Client: The target is a GCN5-like N-acetyltransferase from Magnetobacterium.

Target sequence: MQLLAVTYVLESKDKTIAFYSVLNDKVQRTTKTSKNVPNKKRHYTYPAVKIGRLGVHKDYQRIGIGRMVLDHIKKAFAYDNKTGCRFITVDAYNKPDVLSFYIKNEFMLFSESDKKDMTRLLYYDLIDIVPTWVPA

Starting minibinder: NPELDKKVEKIMADFKKSGGSSVDDLRKLAQKILKLFEADSDDDEDGAVTKVESMILGDVLYVVADYKNGDIYFYVLPKGEKFLPLRLRKIQ

The predicted pose of the binder on its target:
Amino acid sequence: MQLLAVTYVLESKDKTIAFYSVLNDKVQRTTKTSKNVPNKKRHYTYPAVKIGRLGVHKDYQRIGIGRMVLDHIKKAFAYDNKTGCRFITVDAYNKPDVLSFYIKNEFMLFSESDKKDMTRLLYYDLIDIVPTWVPA
Amino acid sequence: NPELDKKVEKIMADFKKSGGSSVDDLRKLAQKILKLFEADSDDDEDGAVTKVESMILGDVLYVVADYKNGDIYFYVLPKGEKFLPLRLRKIQ
């Protein structure tokens, strides 16, 4: 155990349907990442959580599992996190369908400087989560 | 828990048949599912439910149940797709 990341598996019975890992990260201050941060709270970097890997079994794609995982991560780090966490980050493979998946889930491209790289940095501002809670 | 999964599947099937889709419809659905988990909380079999919560994000309903043995189960309303009870497990 190296304490570098935490991995979760999503299972149906005995079959692995999806997996993801999360680790601590930071996001550089920019006009975009500071947009909804009060001037007095702006810093050079902001606390974040990185999705290290996210995979959905090919036979279970197109049924919303990827979105469900992202929504769970959003909730977990916005409401159930023990430290401050403002952003979710991901280094996504630079493929149209992969980028479209994150953008449809309200992630934003961090910059254009990586537009030809193998991966592109995307982020989600956790302050933007607006769930409708149903009482227990 | 296969018995609980069957009950959830029936509630989900009835909801899909009713054609409901509004936020209020989803709230009512979540209440029915949460009540099943509340009624089953005294079960001391393989792992009683210790916490149940639900959340609506956009147009998707999530019901998350924490079990005494540390397992977490998701009950999700997939748009036009088969309902699946899914277990989220930490591997370190």

Consultant: Every structure and binding effect here is computed, not measured.

Client: The first trial gives the binder A30->V/S54->R/L86->F. What happens?

Consultant: A30 has no stable target contact, S54 grazes target W133 and V134, and L86 rests on target L10, S12 and I17. The variant is less likely to bind, by the model. No reliable pose emerges, so crowding by the larger side chains is only a guess.

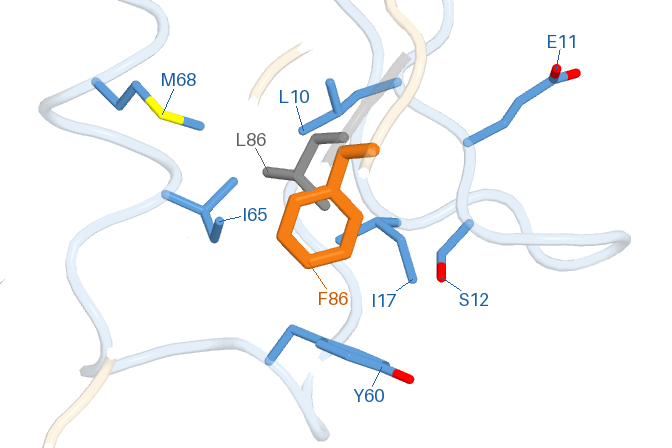
L86->F near target L10, S12 and I17, with the old side chain gray, the new one orange and target residues blue. Only one of the repeated predictions is pictured each time, with dashes for its possible hydrogen bonds; the text goes by what most predictions agree on, which may be fewer bonds.

Client: What about I56->V/F74->Y/K90->R?

Consultant: I56 brushes target T132, F74 meets L10, M68 and H72, and K90 lies against V6 and Y8. The trio is predicted to stabilize the complex and becomes the template, the design that subsequent trials modify. Y74 leaves target L10 but hydrogen-bonds to H72, V56 forms a backbone bond with T132, and R90 keeps the lysine's partners. Either new bond may help.

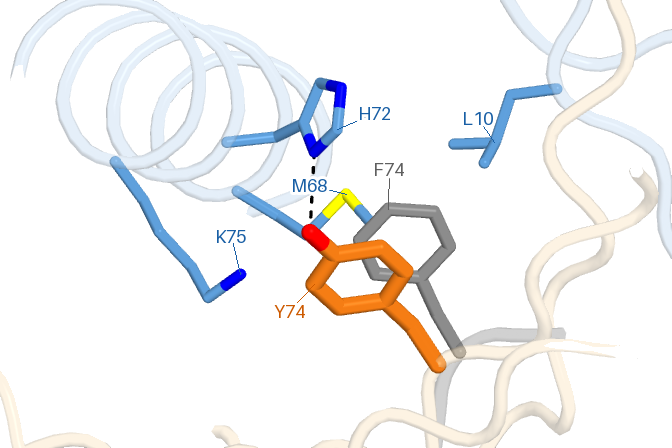
F74->Y beside target L10, M68 and H72.

Client: And Y62->F/I91->V?

Consultant: Y62 touches target M68 and hydrogen-bonds to D71; I91 pairs with the target's T7 backbone and touches V9. By the model, binding is more likely, so both are kept. V91 preserves those contacts, while F62 sits against target G64, M68 and W133, a nonpolar patch that plausibly suits a ring without a hydroxyl. Binder V52 also gains a backbone bond to target A136.

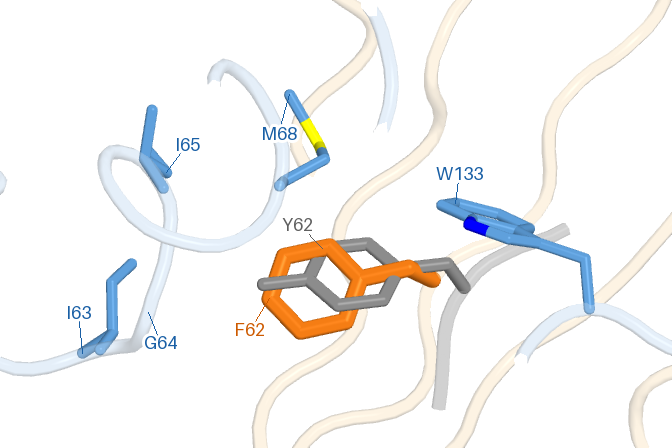
Y62->F near target G64, M68 and W133, with the old binder laid onto the new pose.

Client: How does L86->E/L88->Q/R89->K fare?

Consultant: The leucines cover target Y8, L10, I17 and H72, while R89 pairs with V9 and forms a salt bridge with E11. These substitutions are predicted to destabilize the complex greatly. There is no trustworthy pose, but polar groups probably suit the leucines' largely hydrophobic site poorly.

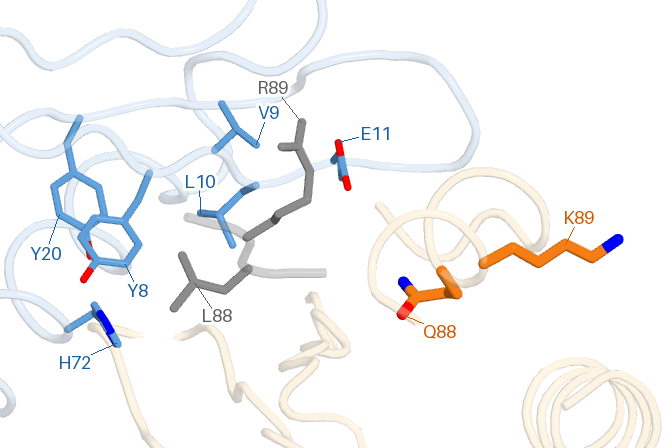
L88->Q/R89->K near target Y8, V9, L10 and E11, with the variant laid onto the earlier pose.

Client: Suppose we make Q31->N/E53->R?

Consultant: Q31 skims target A136, and E53 leans on W133 and V134. Binding becomes much less likely, by the model. Neither new residue holds a contact, and binder F62 and Y74 lose target W133. The starting E53 formed a salt bridge with target K75, so arginine may be repelled there.

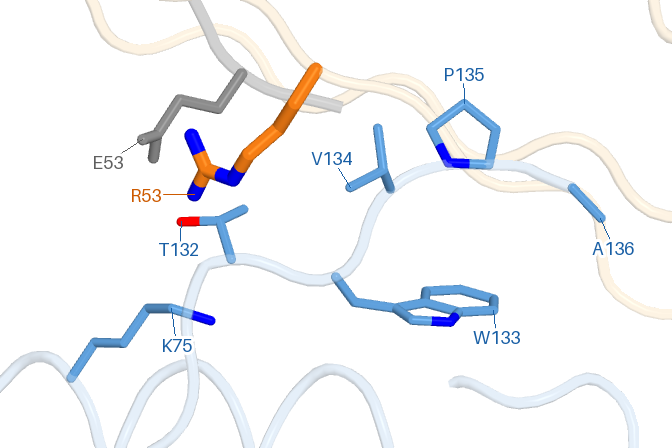
E53->R near target K75, W133 and V134.

Client: What does S54->Y/F62->H do?

Consultant: S54 bonds to target V134 through the backbone, and F62 occupies its nonpolar patch. The pair is predicted to destabilize the complex. Yet Y54 adds contacts along target V134 to A136, and H62 hydrogen-bonds to the I63 backbone. Burying a polar histidine may cost more than these repay.

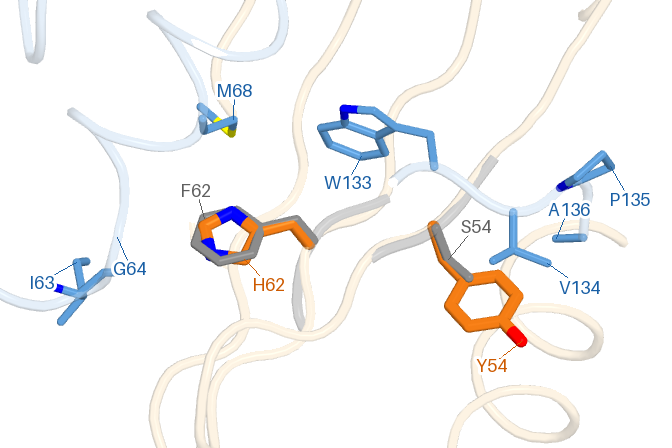
S54->Y/F62->H near target I63, M68, W133 and V134.

Client: Now V52->Q/E53->R/L57->D?

Consultant: V52 pairs with target A136, E53 contacts W133 and V134, and L57 lies against R67. This design is far less likely to bind, by the model, and finds no dependable pose. Charge reversal at binder position 53 is again a suspect, though not isolated.

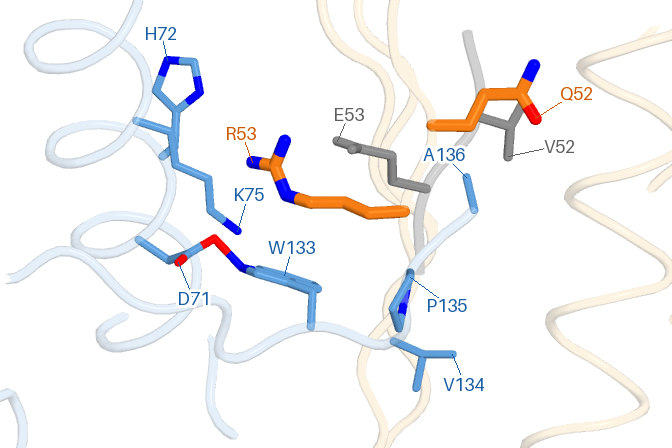
V52->Q/E53->R near target K75, V134 and A136.

Client: What about D40->N/I72->T/Q92->N?

Consultant: None of the three holds a steady target contact. The set is predicted to stabilize the complex and joins the template. N92 hydrogen-bonds to the backbone of target A5 and T7, perhaps securing the binder's end; N40 and T72 show no stable contact.

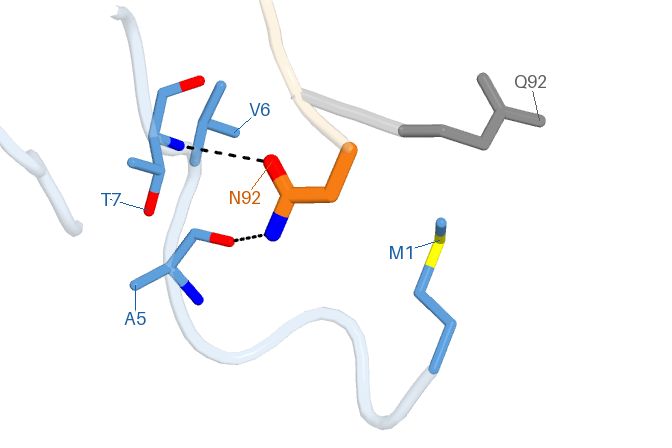
Q92->N beside target A5, V6 and T7.

Client: And K16->V/L34->M/V64->S?

Consultant: K16 has no target partner, L34 touches target A136, and V64 touches W133. The model makes this variant much more likely to bind, and all three carry forward. Their own partners are unchanged, but binder V23 and L26 now reach target V134, and A30 reaches A136. The binder's second helix may settle better against the target's tail.

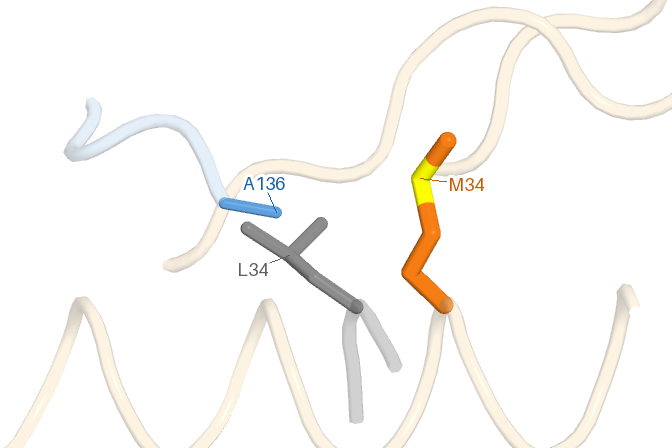
L34->M beside target A136, with the old binder laid onto the new pose.

Client: How about D5->N/G47->D/D59->G?

Consultant: All three lack stable target contacts. A large destabilization of the complex is predicted. The replacements also lack contacts, but binder V23, L26 and A30 lose the target's tail. Exchanging loop glycines might alter the fold, though the contacts don't establish why.

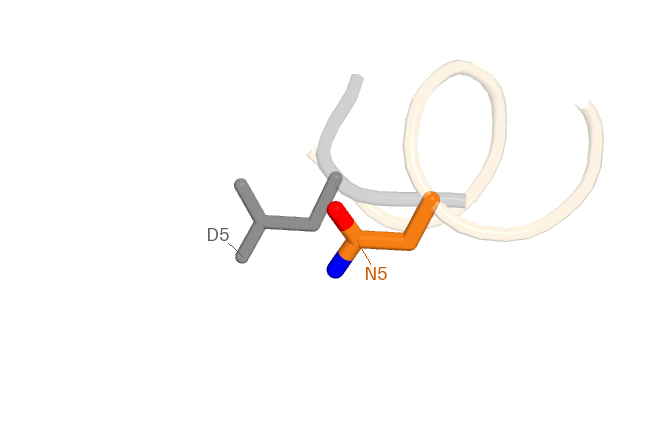
D5->N, with no target residue close enough to draw.

Client: What comes of R27->E/F62->W/P78->L?

Consultant: R27 grazes the target's tail, F62 meets target G64, M68 and W133, and P78 touches I63. Binding is less likely, by the model. Each replacement keeps the same partners, while binder V60 loses target I63 and M34 loses A136. Added bulk may shift the fit.

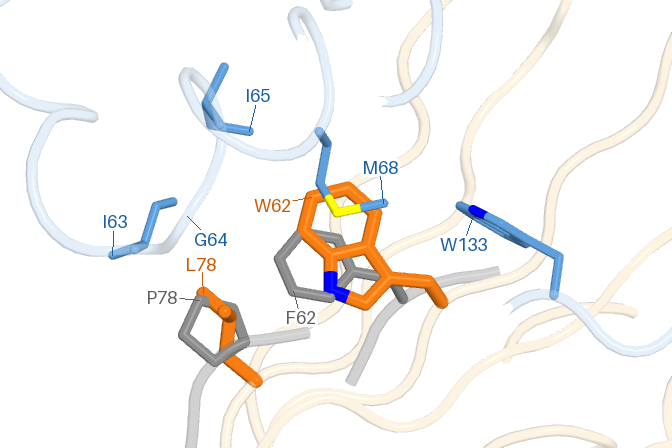
F62->W/P78->L near target I63, G64, M68 and W133.

Client: Take L26->I/M55->Q/R90->A.

Consultant: L26 contacts target V134, M55 contacts T132 and W133, and R90 contacts V6 and Y8. Predicted stability is about unchanged, and the template stays. I26 keeps its partner, Q55 adds hydrogen bonds to target T132 and W133, and A90 loses V6. Gains and losses may cancel.

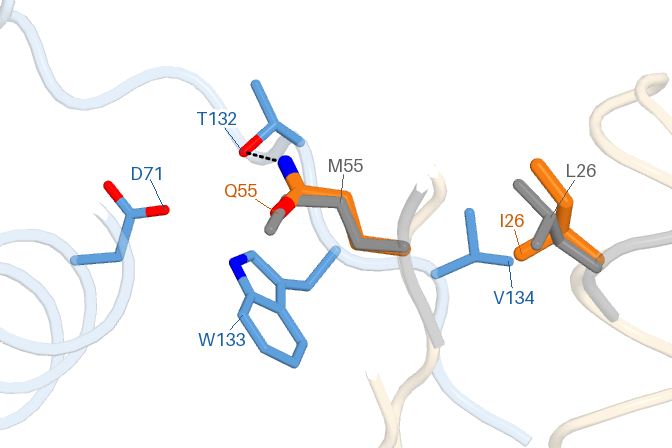
L26->I/M55->Q beside target T132, W133 and V134.

Client: What about S54->N/F62->I/S64->Q?

Consultant: S54 pairs with target V134, F62 covers its patch, and S64 touches W133. Together these are predicted to destabilize the complex sharply. N54 and Q64 add hydrogen bonds to target V134 and K75, respectively, but I62 loses G64, and binder V23, L26 and A30 leave the tail. The lost packing seems to outweigh the bonds.

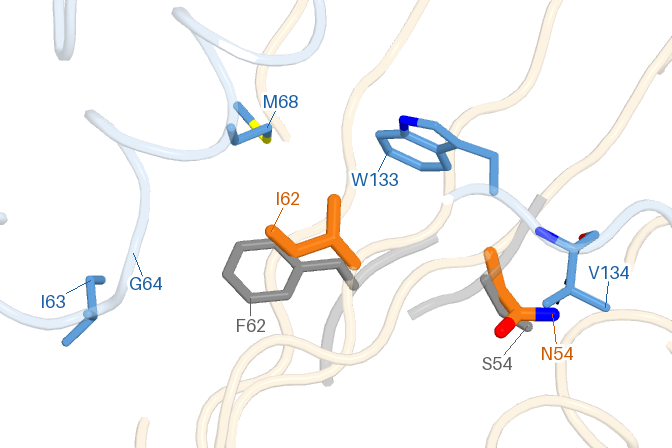
S54->N/F62->I near target G64, M68, W133 and V134.

Client: And V52->P/L57->A/Y74->F?

Consultant: V52 pairs with target A136, L57 rests on R67, and Y74 hydrogen-bonds to H72. By the model, the variant is far less likely to bind. P52 retains the pairing, but A57 scarcely reaches target R67, and F74, though regaining L10, has no hydroxyl for H72. Either loss could contribute.

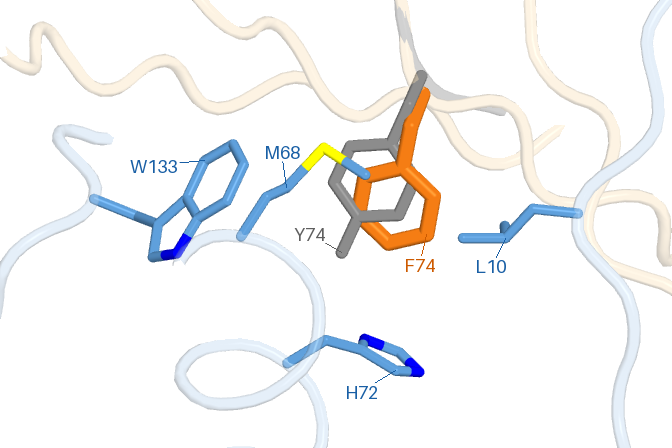
Y74->F beside target L10, M68, H72 and W133.

Client: How does P78->G/R89->M/R90->L fare?

Consultant: P78 touches target I63, R89 forms its salt bridge with E11, and R90 spans V6 and Y8. The prediction is a strongly destabilized complex. G78 loses its contact, L90 loses target V6, and M89 keeps the backbone pairing without the salt bridge. Alanine at binder position 90 also lost V6 in a neutral trial, so the other two are likelier causes.

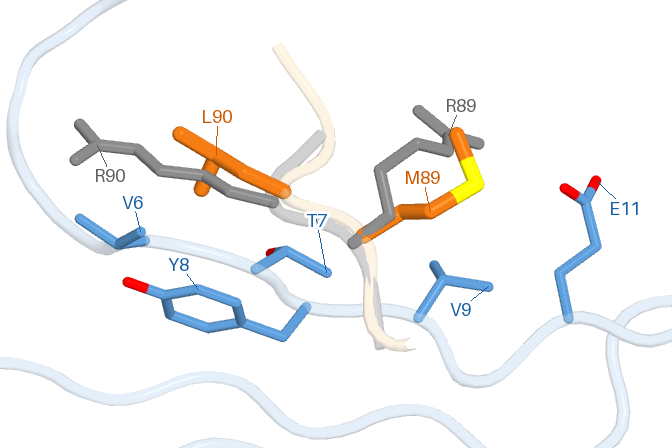
R89->M/R90->L near target V6, Y8, V9 and E11.

Client: What happens with V60->A/L86->K?

Consultant: V60 touches target I63, and L86 lies against L10, E11, S12 and I17. Binding is much less likely, by the model. A60 hardly reaches its partner, and K86 brings a charge beside target L10, I17 and Y60. Thinner packing and a partly buried charge are both plausible penalties.

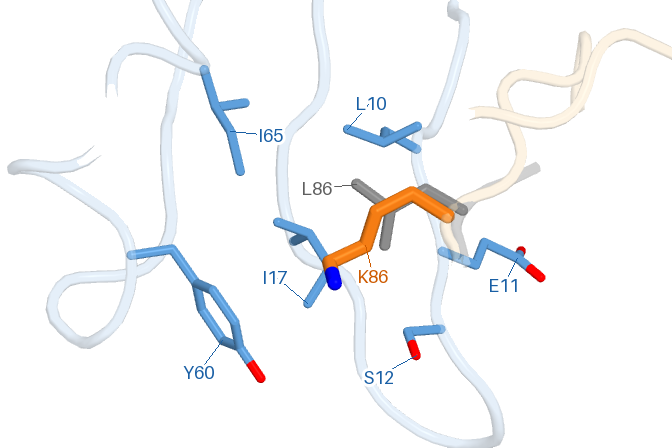
L86->K near target L10, S12, I17 and Y60.

Client: And V52->A/L57->Y/R90->E?

Consultant: V52 pairs with target A136, L57 meets R67, and R90 meets V6 and Y8. The substitutions are predicted to destabilize the complex. Those contacts all survive, and Y57 adds target G64, so they explain little. Elsewhere, binder L26, A30 and M55 lose contacts with the target's tail, which may matter.

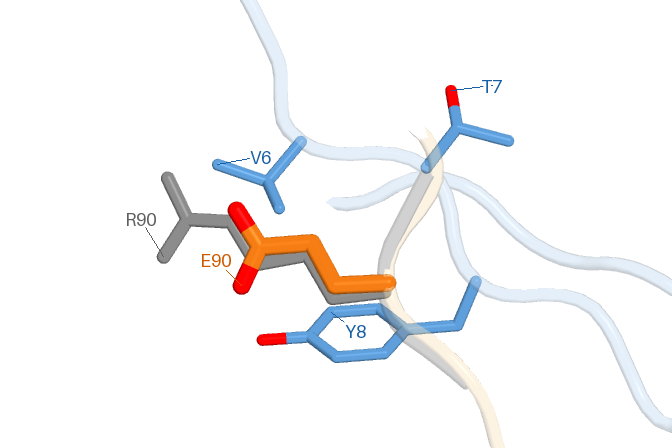
R90->E beside target V6, T7 and Y8.

Client: Which design is best overall?

Consultant: The template from trial 9, carrying I56->V/F74->Y/K90->R, Y62->F/I91->V, D40->N/I72->T/Q92->N and K16->V/L34->M/V64->S. By the model, it is far more likely to bind than the starting design.

Its sequence: NPELDKKVEKIMADFVKSGGSSVDDLRKLAQKIMKLFEANSDDDEDGAVTKVESMVLGDVLFVSADYKNGDTYYYVLPKGEKFLPLRLRRVN

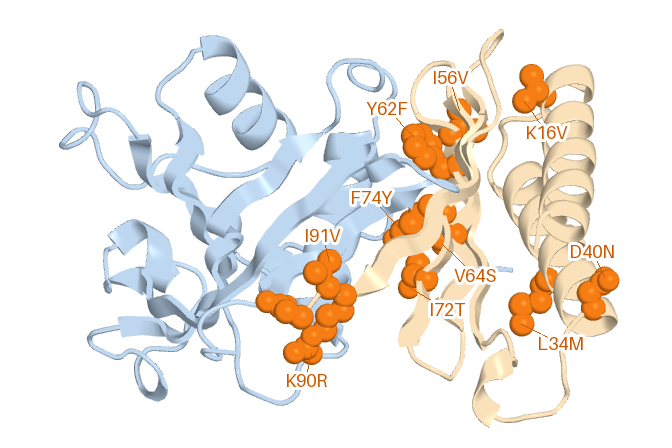
The final complex, with the target pale blue, the binder pale orange and side chains that differ from the start as orange spheres.

Client: What does this target want from a binder?

Consultant: Substitutions came in groups, so single preferences are inferences. The predictions favor backbone pairing at two sites: binder residues 87, 89 and 91 along target E11, V9 and T7, and binder 52 and 54 along target A136 and V134. At the first, they favor leucines at 86 and 88 over target L10, arginine at 89 for target E11, and asparagine at 92. At the second, they favor nonpolar V23, L26, A30 and M34 against the tail, with glutamate at 53 near target K75.

Against the target's helix, they favor phenylalanine at binder position 62, tyrosine at 74 to bond with target H72, and nonpolar L57, V60 and P78 beside target R67 and I63. They disfavor designs with arginine at 53, polar or charged replacements for the leucines at 86 and 88, or extra hydrogen bonds gained at the expense of packing.